User: The target is a GAF domain-containing protein: MMHDYQAMIDQLRESLNVDFIGLAMPSDLILQTDIHWRYVSGETNERYKKIELKKGKGVAGIVIKTGRDWIELDIESSSLQTHLFDFPIIRFEKLTNFIAVPLWKYNKVAAVLLIGNRSKRPFTLTMHEQLKTSIEQGLGAFYRKDVINSVKA

The starting nanobody is: QVQLVESGGGLVQAGGSLRLSCAASERTDDFFVMGWFRQAPGKEREFVAAIRIVIGITDYADSVKGRFTISRDNNKNTISLQMNSLKPEDTAVYYCAAQDDFRYPGSEDNYDHWGQGTQVTVSS

Predicted starting complex, target first:
């Protein structure tokens, strides 16, 4: 079954009322590497097409490596601001905040969904919960895992 | 459960230095933001410093920038806070804390695990 991921993220961007959404996927799912932004919505240019990441590099590569949500509510007030060359999607789309979450397929992180704004307004924690609710049943062929790694009793 | 135990607190004269340590019951090298908060008597607990473990990026409260350094020992389950040029207003109980997700390090509500605290007293 083919999924229209472009239509899905366009609809999600409208419903969440955010400036940008990107969906990144590894070309090599076994090694979870050679990661590209396959679909974007609200982009300001086509430079995202030139981004190629390895596992552990960039926003998408780090989320694929860790399997964890990454929330940056105010990049400009964070020391992350001095490291933007390592995060080309943030730099190219001029994001002032973002939330990036892993999506699963075949029991592996197989995609990363990123949402972000450019308005210099803080990205509240309410948006993270709204995003999780919107994708609770998954996105196309990808699913969310609700496994909490914080309790290692 | 993750357990965090602070050590290294004590009494020090103004202008002096002190090094706090926080030992974690699990490895610190995956999936955590770890940091330090402090609470002086009669005041709200406030953010001091944090490190995003996977990417090594650090964040500091304005009041401690240039004086305090947070670091991690890659061969141990420990983070440390080197406190230099201490002032009487640095007097507080210092708490180690950790996040399960990468969230904004400056809000105490984002931290899932907390230590018991260690007292730092800076005399004039």

What is the site like?

Expert: It includes a target strand, W70, I71 and E72, flanked by loop residues R68, D69 and L73. Around it lie the target's S78 and helical residues such as I62, K65, S79, L80, H83 and H128. All structures and outcomes here are computed, with nothing measured at the bench.

Numbering is sequential along each chain, without an antibody scheme. Swaps are always in the nanobody, and each trial is compared with the reference, the best design so far. The first reference is the starting nanobody, which has no reliable placement on the target.

User: What does I57Q in CDR2 do?

Expert: It is predicted to impair binding. A branched hydrocarbon becomes a polar amide, but neither version docks convincingly, so contacts cannot explain the loss.

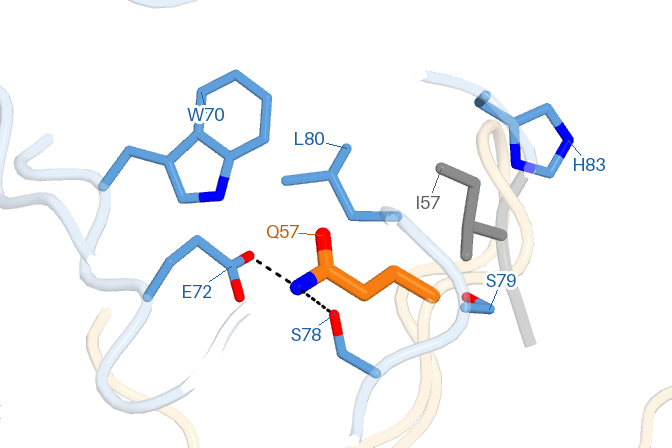
I57Q is shown with target W70, S79 and H83, the old side chain gray, the new one orange and target residues blue. Each close-up shows one of several predicted models, with close polar atoms joined by dashes; the text goes by what most predictions agree on, which may be fewer bonds.

User: And R103G in CDR3?

Expert: Predicted affinity falls. Glycine removes a positive charge and frees the backbone, and the nanobody's placement stays uncertain.

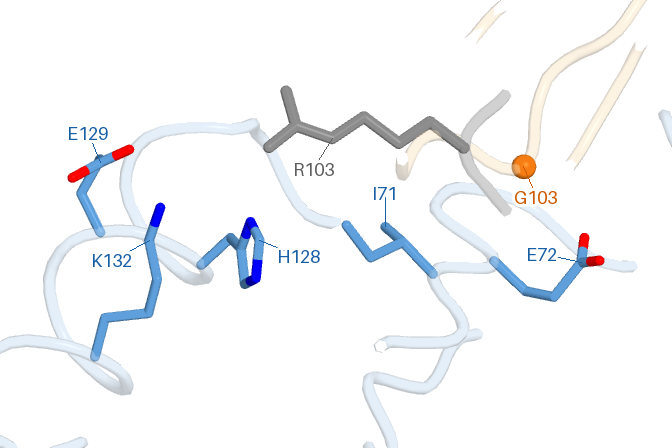
R103G is shown with target I71, E72 and H128.

User: What about I57P?

Expert: The variant is predicted to bind worse. Proline restricts the CDR2 backbone and removes an amide hydrogen, though no dependable structure shows whether that matters.

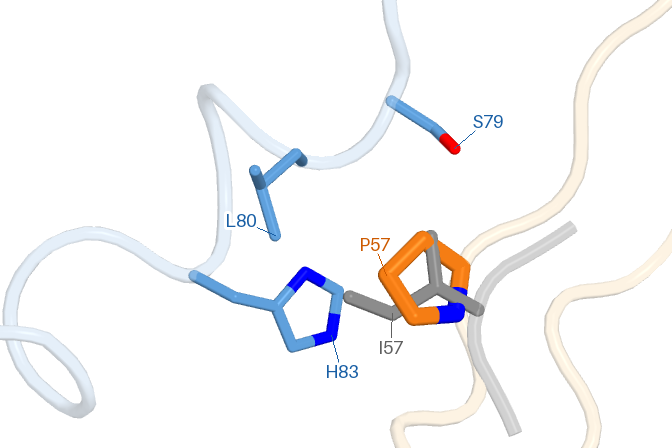
I57P appears with target S79, L80 and H83.

User: How does F102R+Y104D fare?

Expert: The pair is predicted to be damaging. Two CDR3 aromatics become charged residues, and no clear binding mode emerges.

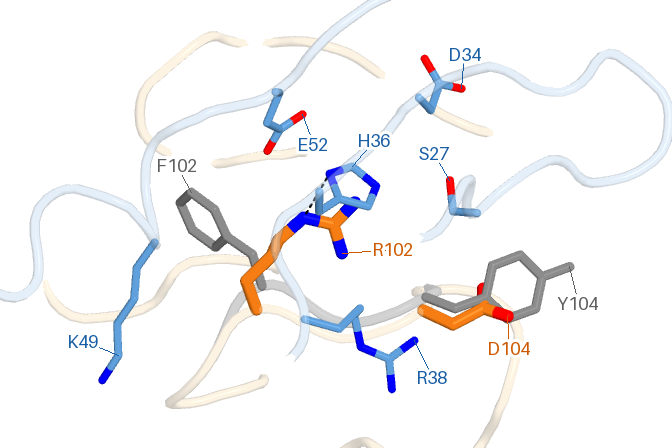
F102R+Y104D is drawn with target D34, H36 and R38, the old binder overlaid on the new pose.

User: And I55L+F102L+R103G?

Expert: Predicted affinity is lower. Both leucines keep their positions hydrophobic while glycine strips a long CDR3 side chain, but none has identifiable target partners.

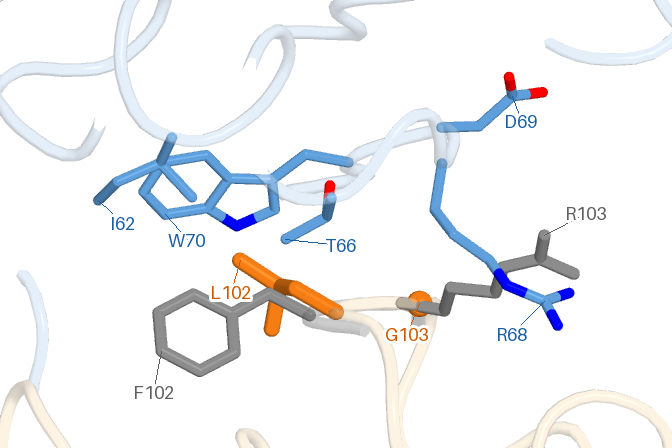
F102L+R103G is drawn with target I62, D69 and W70, the old binder overlaid on the new pose.

User: What happens with I57H?

Expert: It is predicted to impair binding. Histidine's polar ring, like glutamine and proline, does worse than isoleucine. That may reflect a preference for an ordinary aliphatic residue, although the docking remains unresolved.

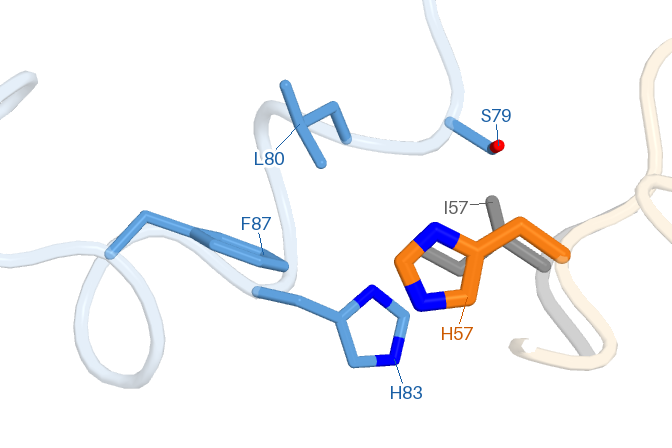
I57H appears with target S79, H83 and F87.

User: What about I55Y+R103V+N110Y?

Expert: Predicted affinity falls. CDR2 and CDR3 each gain an aromatic ring and CDR3 loses a charge, yet the added nonpolar surface yields no trustworthy interface.

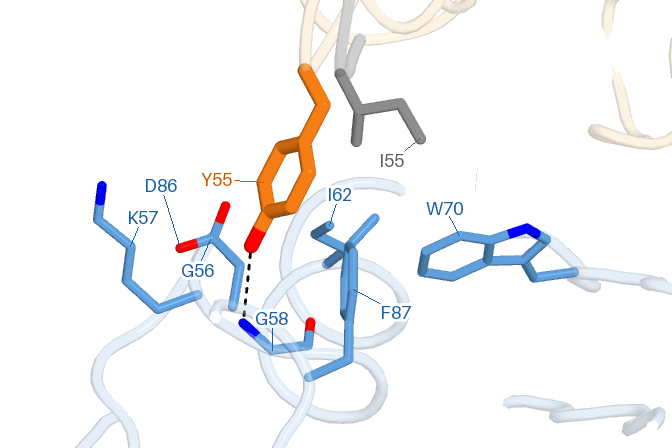
I55Y is shown with target I62, W70 and F87.

User: And I55L+I57R+N110R?

Expert: This design is predicted to bind worse. It reshapes one hydrophobic side chain and adds positive charge to CDR2 and CDR3, without settling on the target.

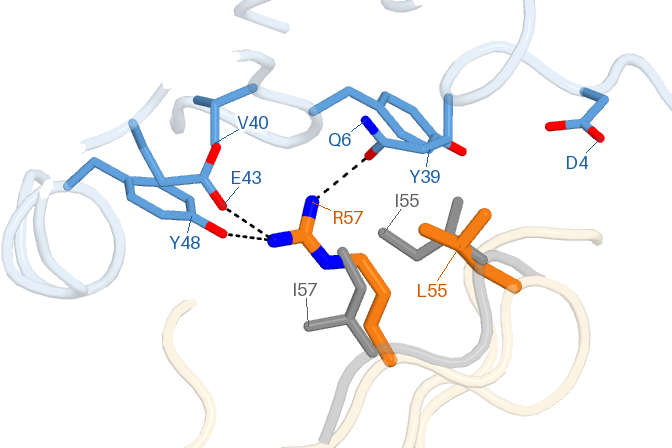
I55L+I57R is drawn with target Y39, E43 and Y48, the old binder overlaid on the new pose.

User: What does R52K+D59R do?

Expert: It is predicted to be damaging. In CDR2, lysine keeps the charge with fewer hydrogen-bond donors, while D59R reverses a charge. The placement is too uncertain to blame either.

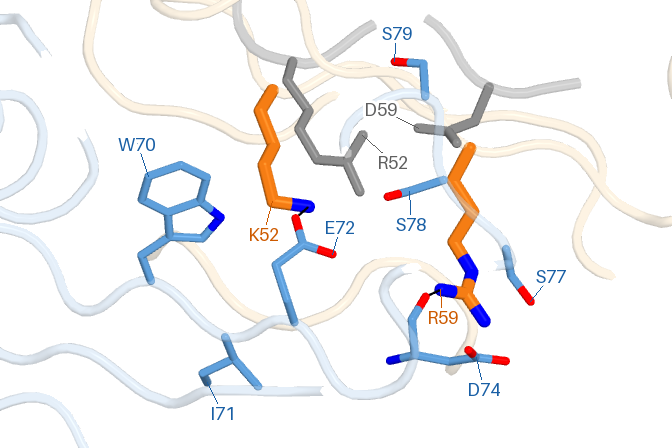
R52K+D59R appears with target E72, S78 and S79.

User: And D101V?

Expert: Predicted affinity is lower. A CDR3 carboxylate becomes a small hydrophobic group, with no reliable contacts to interpret before or after.

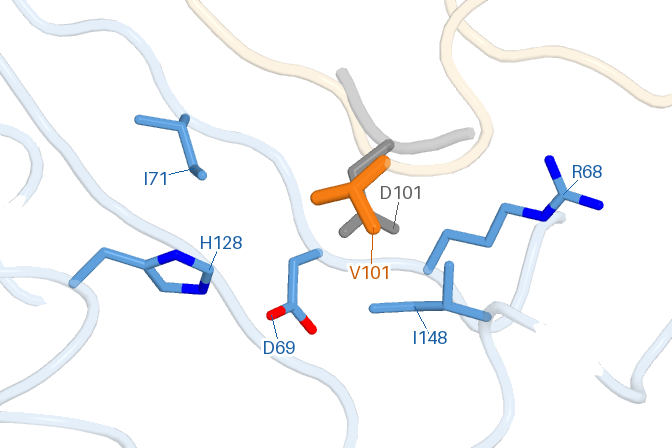
D101V is shown with target R68, D69 and I71.

User: How about I55L+D100L+N110D?

Expert: Together they are predicted to impair binding, so the starting nanobody remains the reference. A negative charge moves along CDR3 alongside a conservative CDR2 swap, and the complex stays poorly defined.

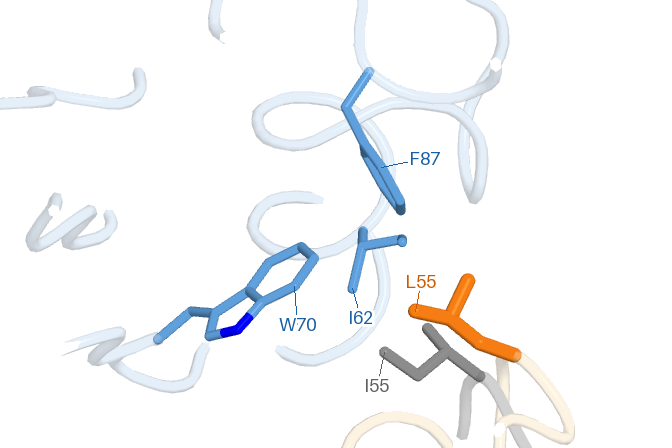
I55L appears with target I62, W70 and F87.

User: What about F32G+F102L?

Expert: Predicted affinity rises sharply, and this becomes the reference. The nanobody now has a defined placement. Its L102 in CDR3 forms backbone-to-backbone hydrogen bonds with target D69 and I71, much as neighbouring strands pair, and rests against target W70.

G32 in CDR1 makes no lasting target contact, so removing its ring may give CDR3 room to rearrange. Neither swap is tested alone, and F102L earlier belonged to a losing combination, so the credit goes to the pair.

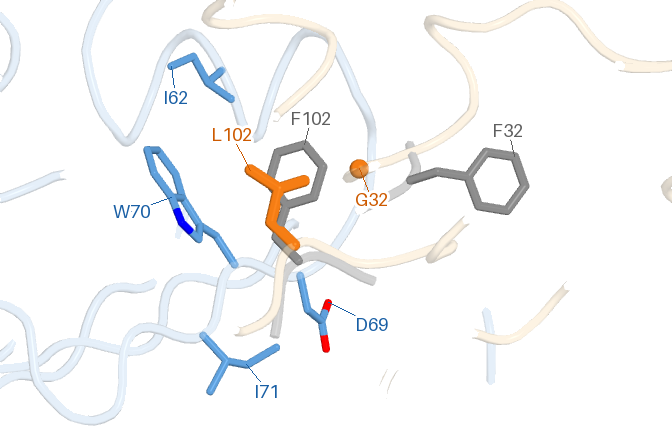
F32G+F102L is shown with target D69, W70 and I71.

User: What does G106Y do?

Expert: It is predicted to be tolerated, with affinity about unchanged, and the reference stays. Neither glycine nor tyrosine at this CDR3 position engages the target consistently, which probably explains why the bulk matters little.

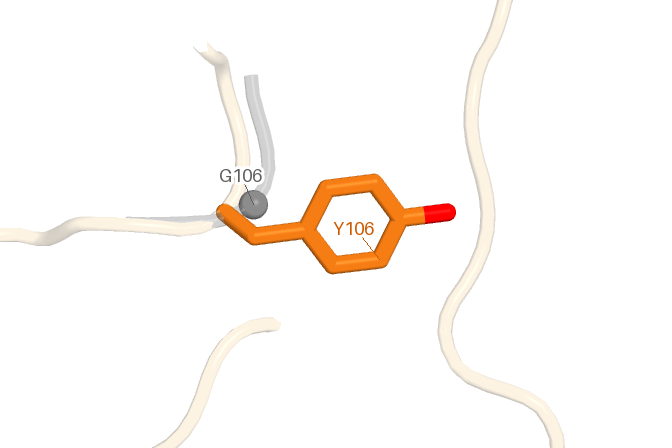
G106Y is shown with no target residue near enough to draw.

User: And I57L+Y104W+N110Y?

Expert: Predicted affinity falls steeply. The nanobody's L57 keeps isoleucine's contacts with target S79 and H83 and adds L80. Its W104 only grazes target I71, as tyrosine did, and its Y110 newly brushes target L73. Nanobody T58 and D59 also gain hydrogen bonds to target S79. These contacts do not explain the loss, and they show that touching more of the target need not help.

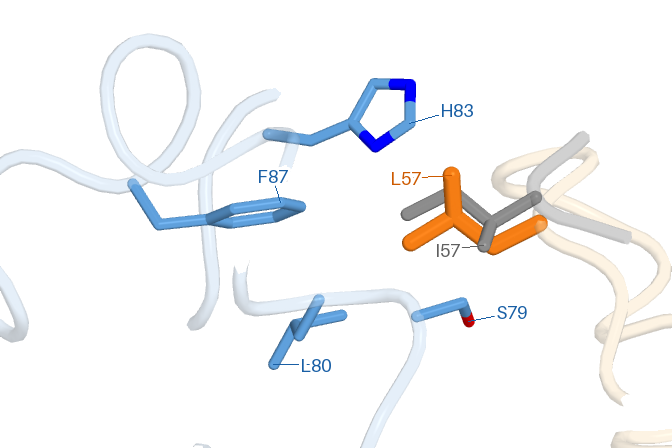
I57L appears with target S79, L80 and H83.

User: How does D30N+I55V+D101K fare?

Expert: It is predicted to bind far worse, and the defined placement disappears. In the reference, nanobody D30 hydrogen-bonds through its backbone to target R68, and nanobody I55 lies against target I62 and W70. Nanobody D101 touches target D69 and hydrogen-bonds to its backbone, despite their like charges.

Lysine looks complementary to that acid, but its side chain cannot accept a hydrogen bond. That loss, or valine's shorter reach, might contribute, though the swaps are not separated.

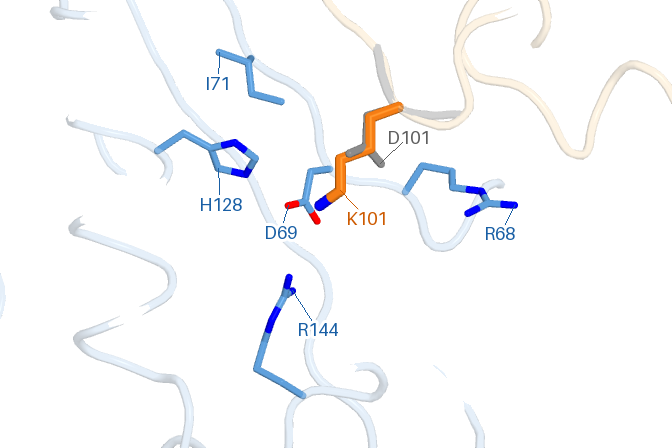
D101K is drawn with target R68, D69 and I71, the variant overlaid on the earlier design's pose.

User: What about T58S+D100P+D101A?

Expert: The combination is predicted to be severely damaging, and the docking becomes unreliable. Beforehand, nanobody T58 and D100 only skim target S79 and R68, respectively. Alanine removes the carboxylate that sits beside target D69, and proline could distort the CDR3 backbone leading into the paired segment. Either is a plausible cause.

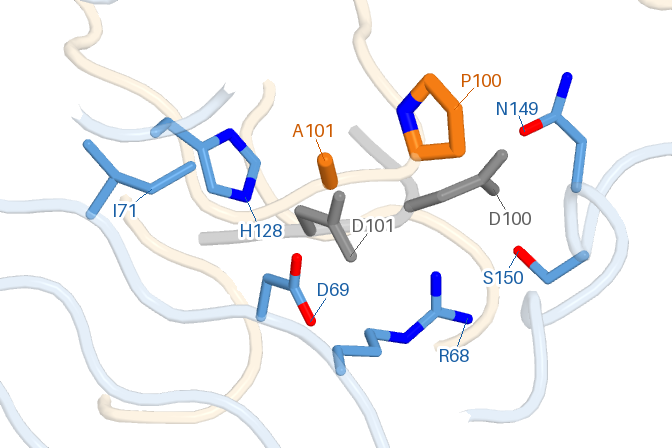
D100P+D101A appears with target R68, D69 and I71.

User: And L102V+R103K+Y104V?

Expert: These swaps are predicted to improve binding, and all enter the reference. Nanobody V102 retains the backbone bonds to target D69 and I71 and the contact with W70. Its K103 still lies along target I71 but loses arginine's hydrogen bond to target H128. Its V104 nestles against target L73, where tyrosine merely grazed target I71, and its I57 now reaches target L80.

Valine favors extended backbones, so it may suit this strand-like pairing, but no single swap can claim the gain.

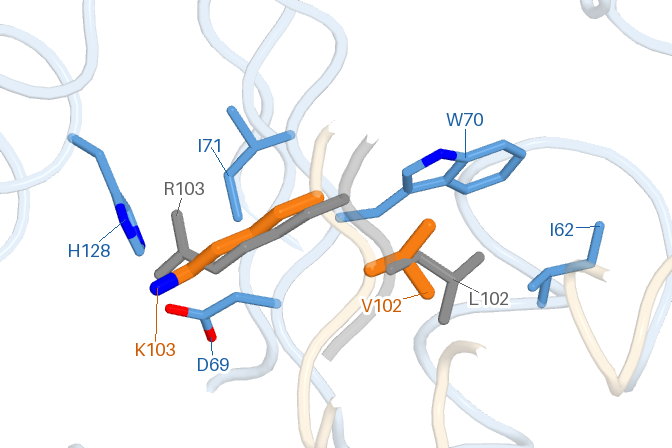
L102V+R103K is shown with target W70, I71 and H128.

User: What does D30Y do?

Expert: Predicted affinity is higher, and the swap is kept. This CDR1 residue hydrogen-bonds to target R68 through its backbone both before and after, while nanobody V54 gains contact with target K65. Tyrosine shows no new contact of its own, so the benefit may be indirect, perhaps a shift in how the loops sit.

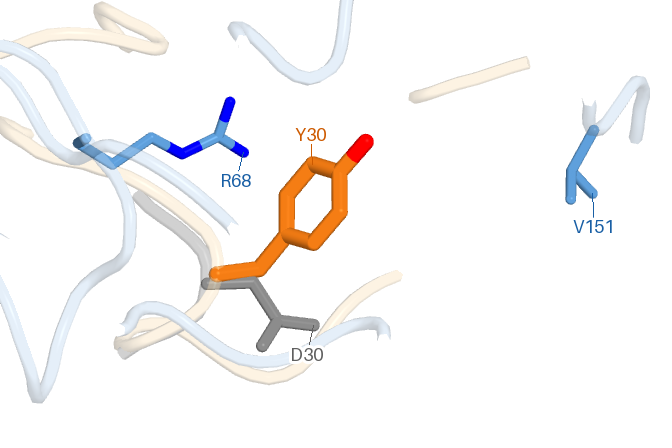
D30Y appears with target R68 and V151.

User: Which design is best overall?

Expert: The one carrying D30Y+F32G+F102V+R103K+Y104V, which has a confidently modelled interface and is predicted to bind far better than the start: QVQLVESGGGLVQAGGSLRLSCAASERTDYFGVMGWFRQAPGKEREFVAAIRIVIGITDYADSVKGRFTISRDNNKNTISLQMNSLKPEDTAVYYCAAQDDVKVPGSEDNYDHWGQGTQVTVSS

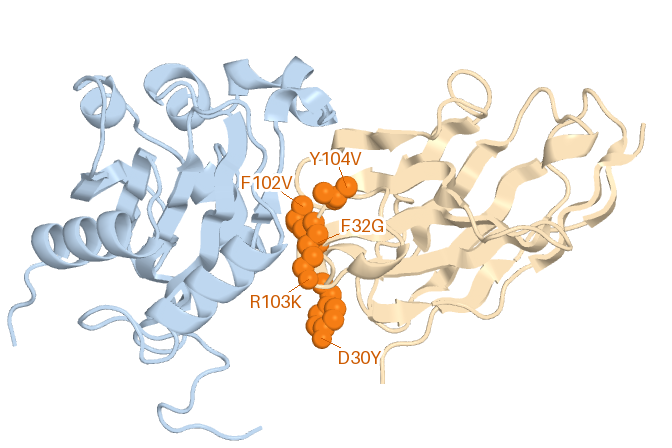
The whole final complex shows the target in pale blue and the nanobody in pale orange, with side chains that differ from the start as orange spheres.

User: What does this target want from a binder?

Expert: The predictions favor a CDR3 whose backbone pairs with target D69 and I71. That goes with a compact aliphatic residue at binder position 102 against target W70, a long side chain such as lysine at 103 along target I71, and valine at 104 against target L73. Aspartate at 101 bonds to the backbone of target D69, while binder backbones at 30 and 100 hold target R68. Tyrosine is favored over aspartate at 30, and glycine at 32 accompanies this arrangement.

In CDR2, they favor hydrophobic side chains on the target's helices: V54 on target K65 and T66, I55 on target I62 and the adjoining strand's W70, and I57 on target S79, L80 and H83. Binder R52 adds a salt bridge to target E72 and hydrogen bonds to target S78 and S79, and binder D59 also bonds to that S79.

The predictions disfavor glutamine, histidine or proline at 57, valine at 101, and the combinations that replace D100 or D101. Extra aromatic bulk in CDR3 brings no predicted gain in any design that carries it.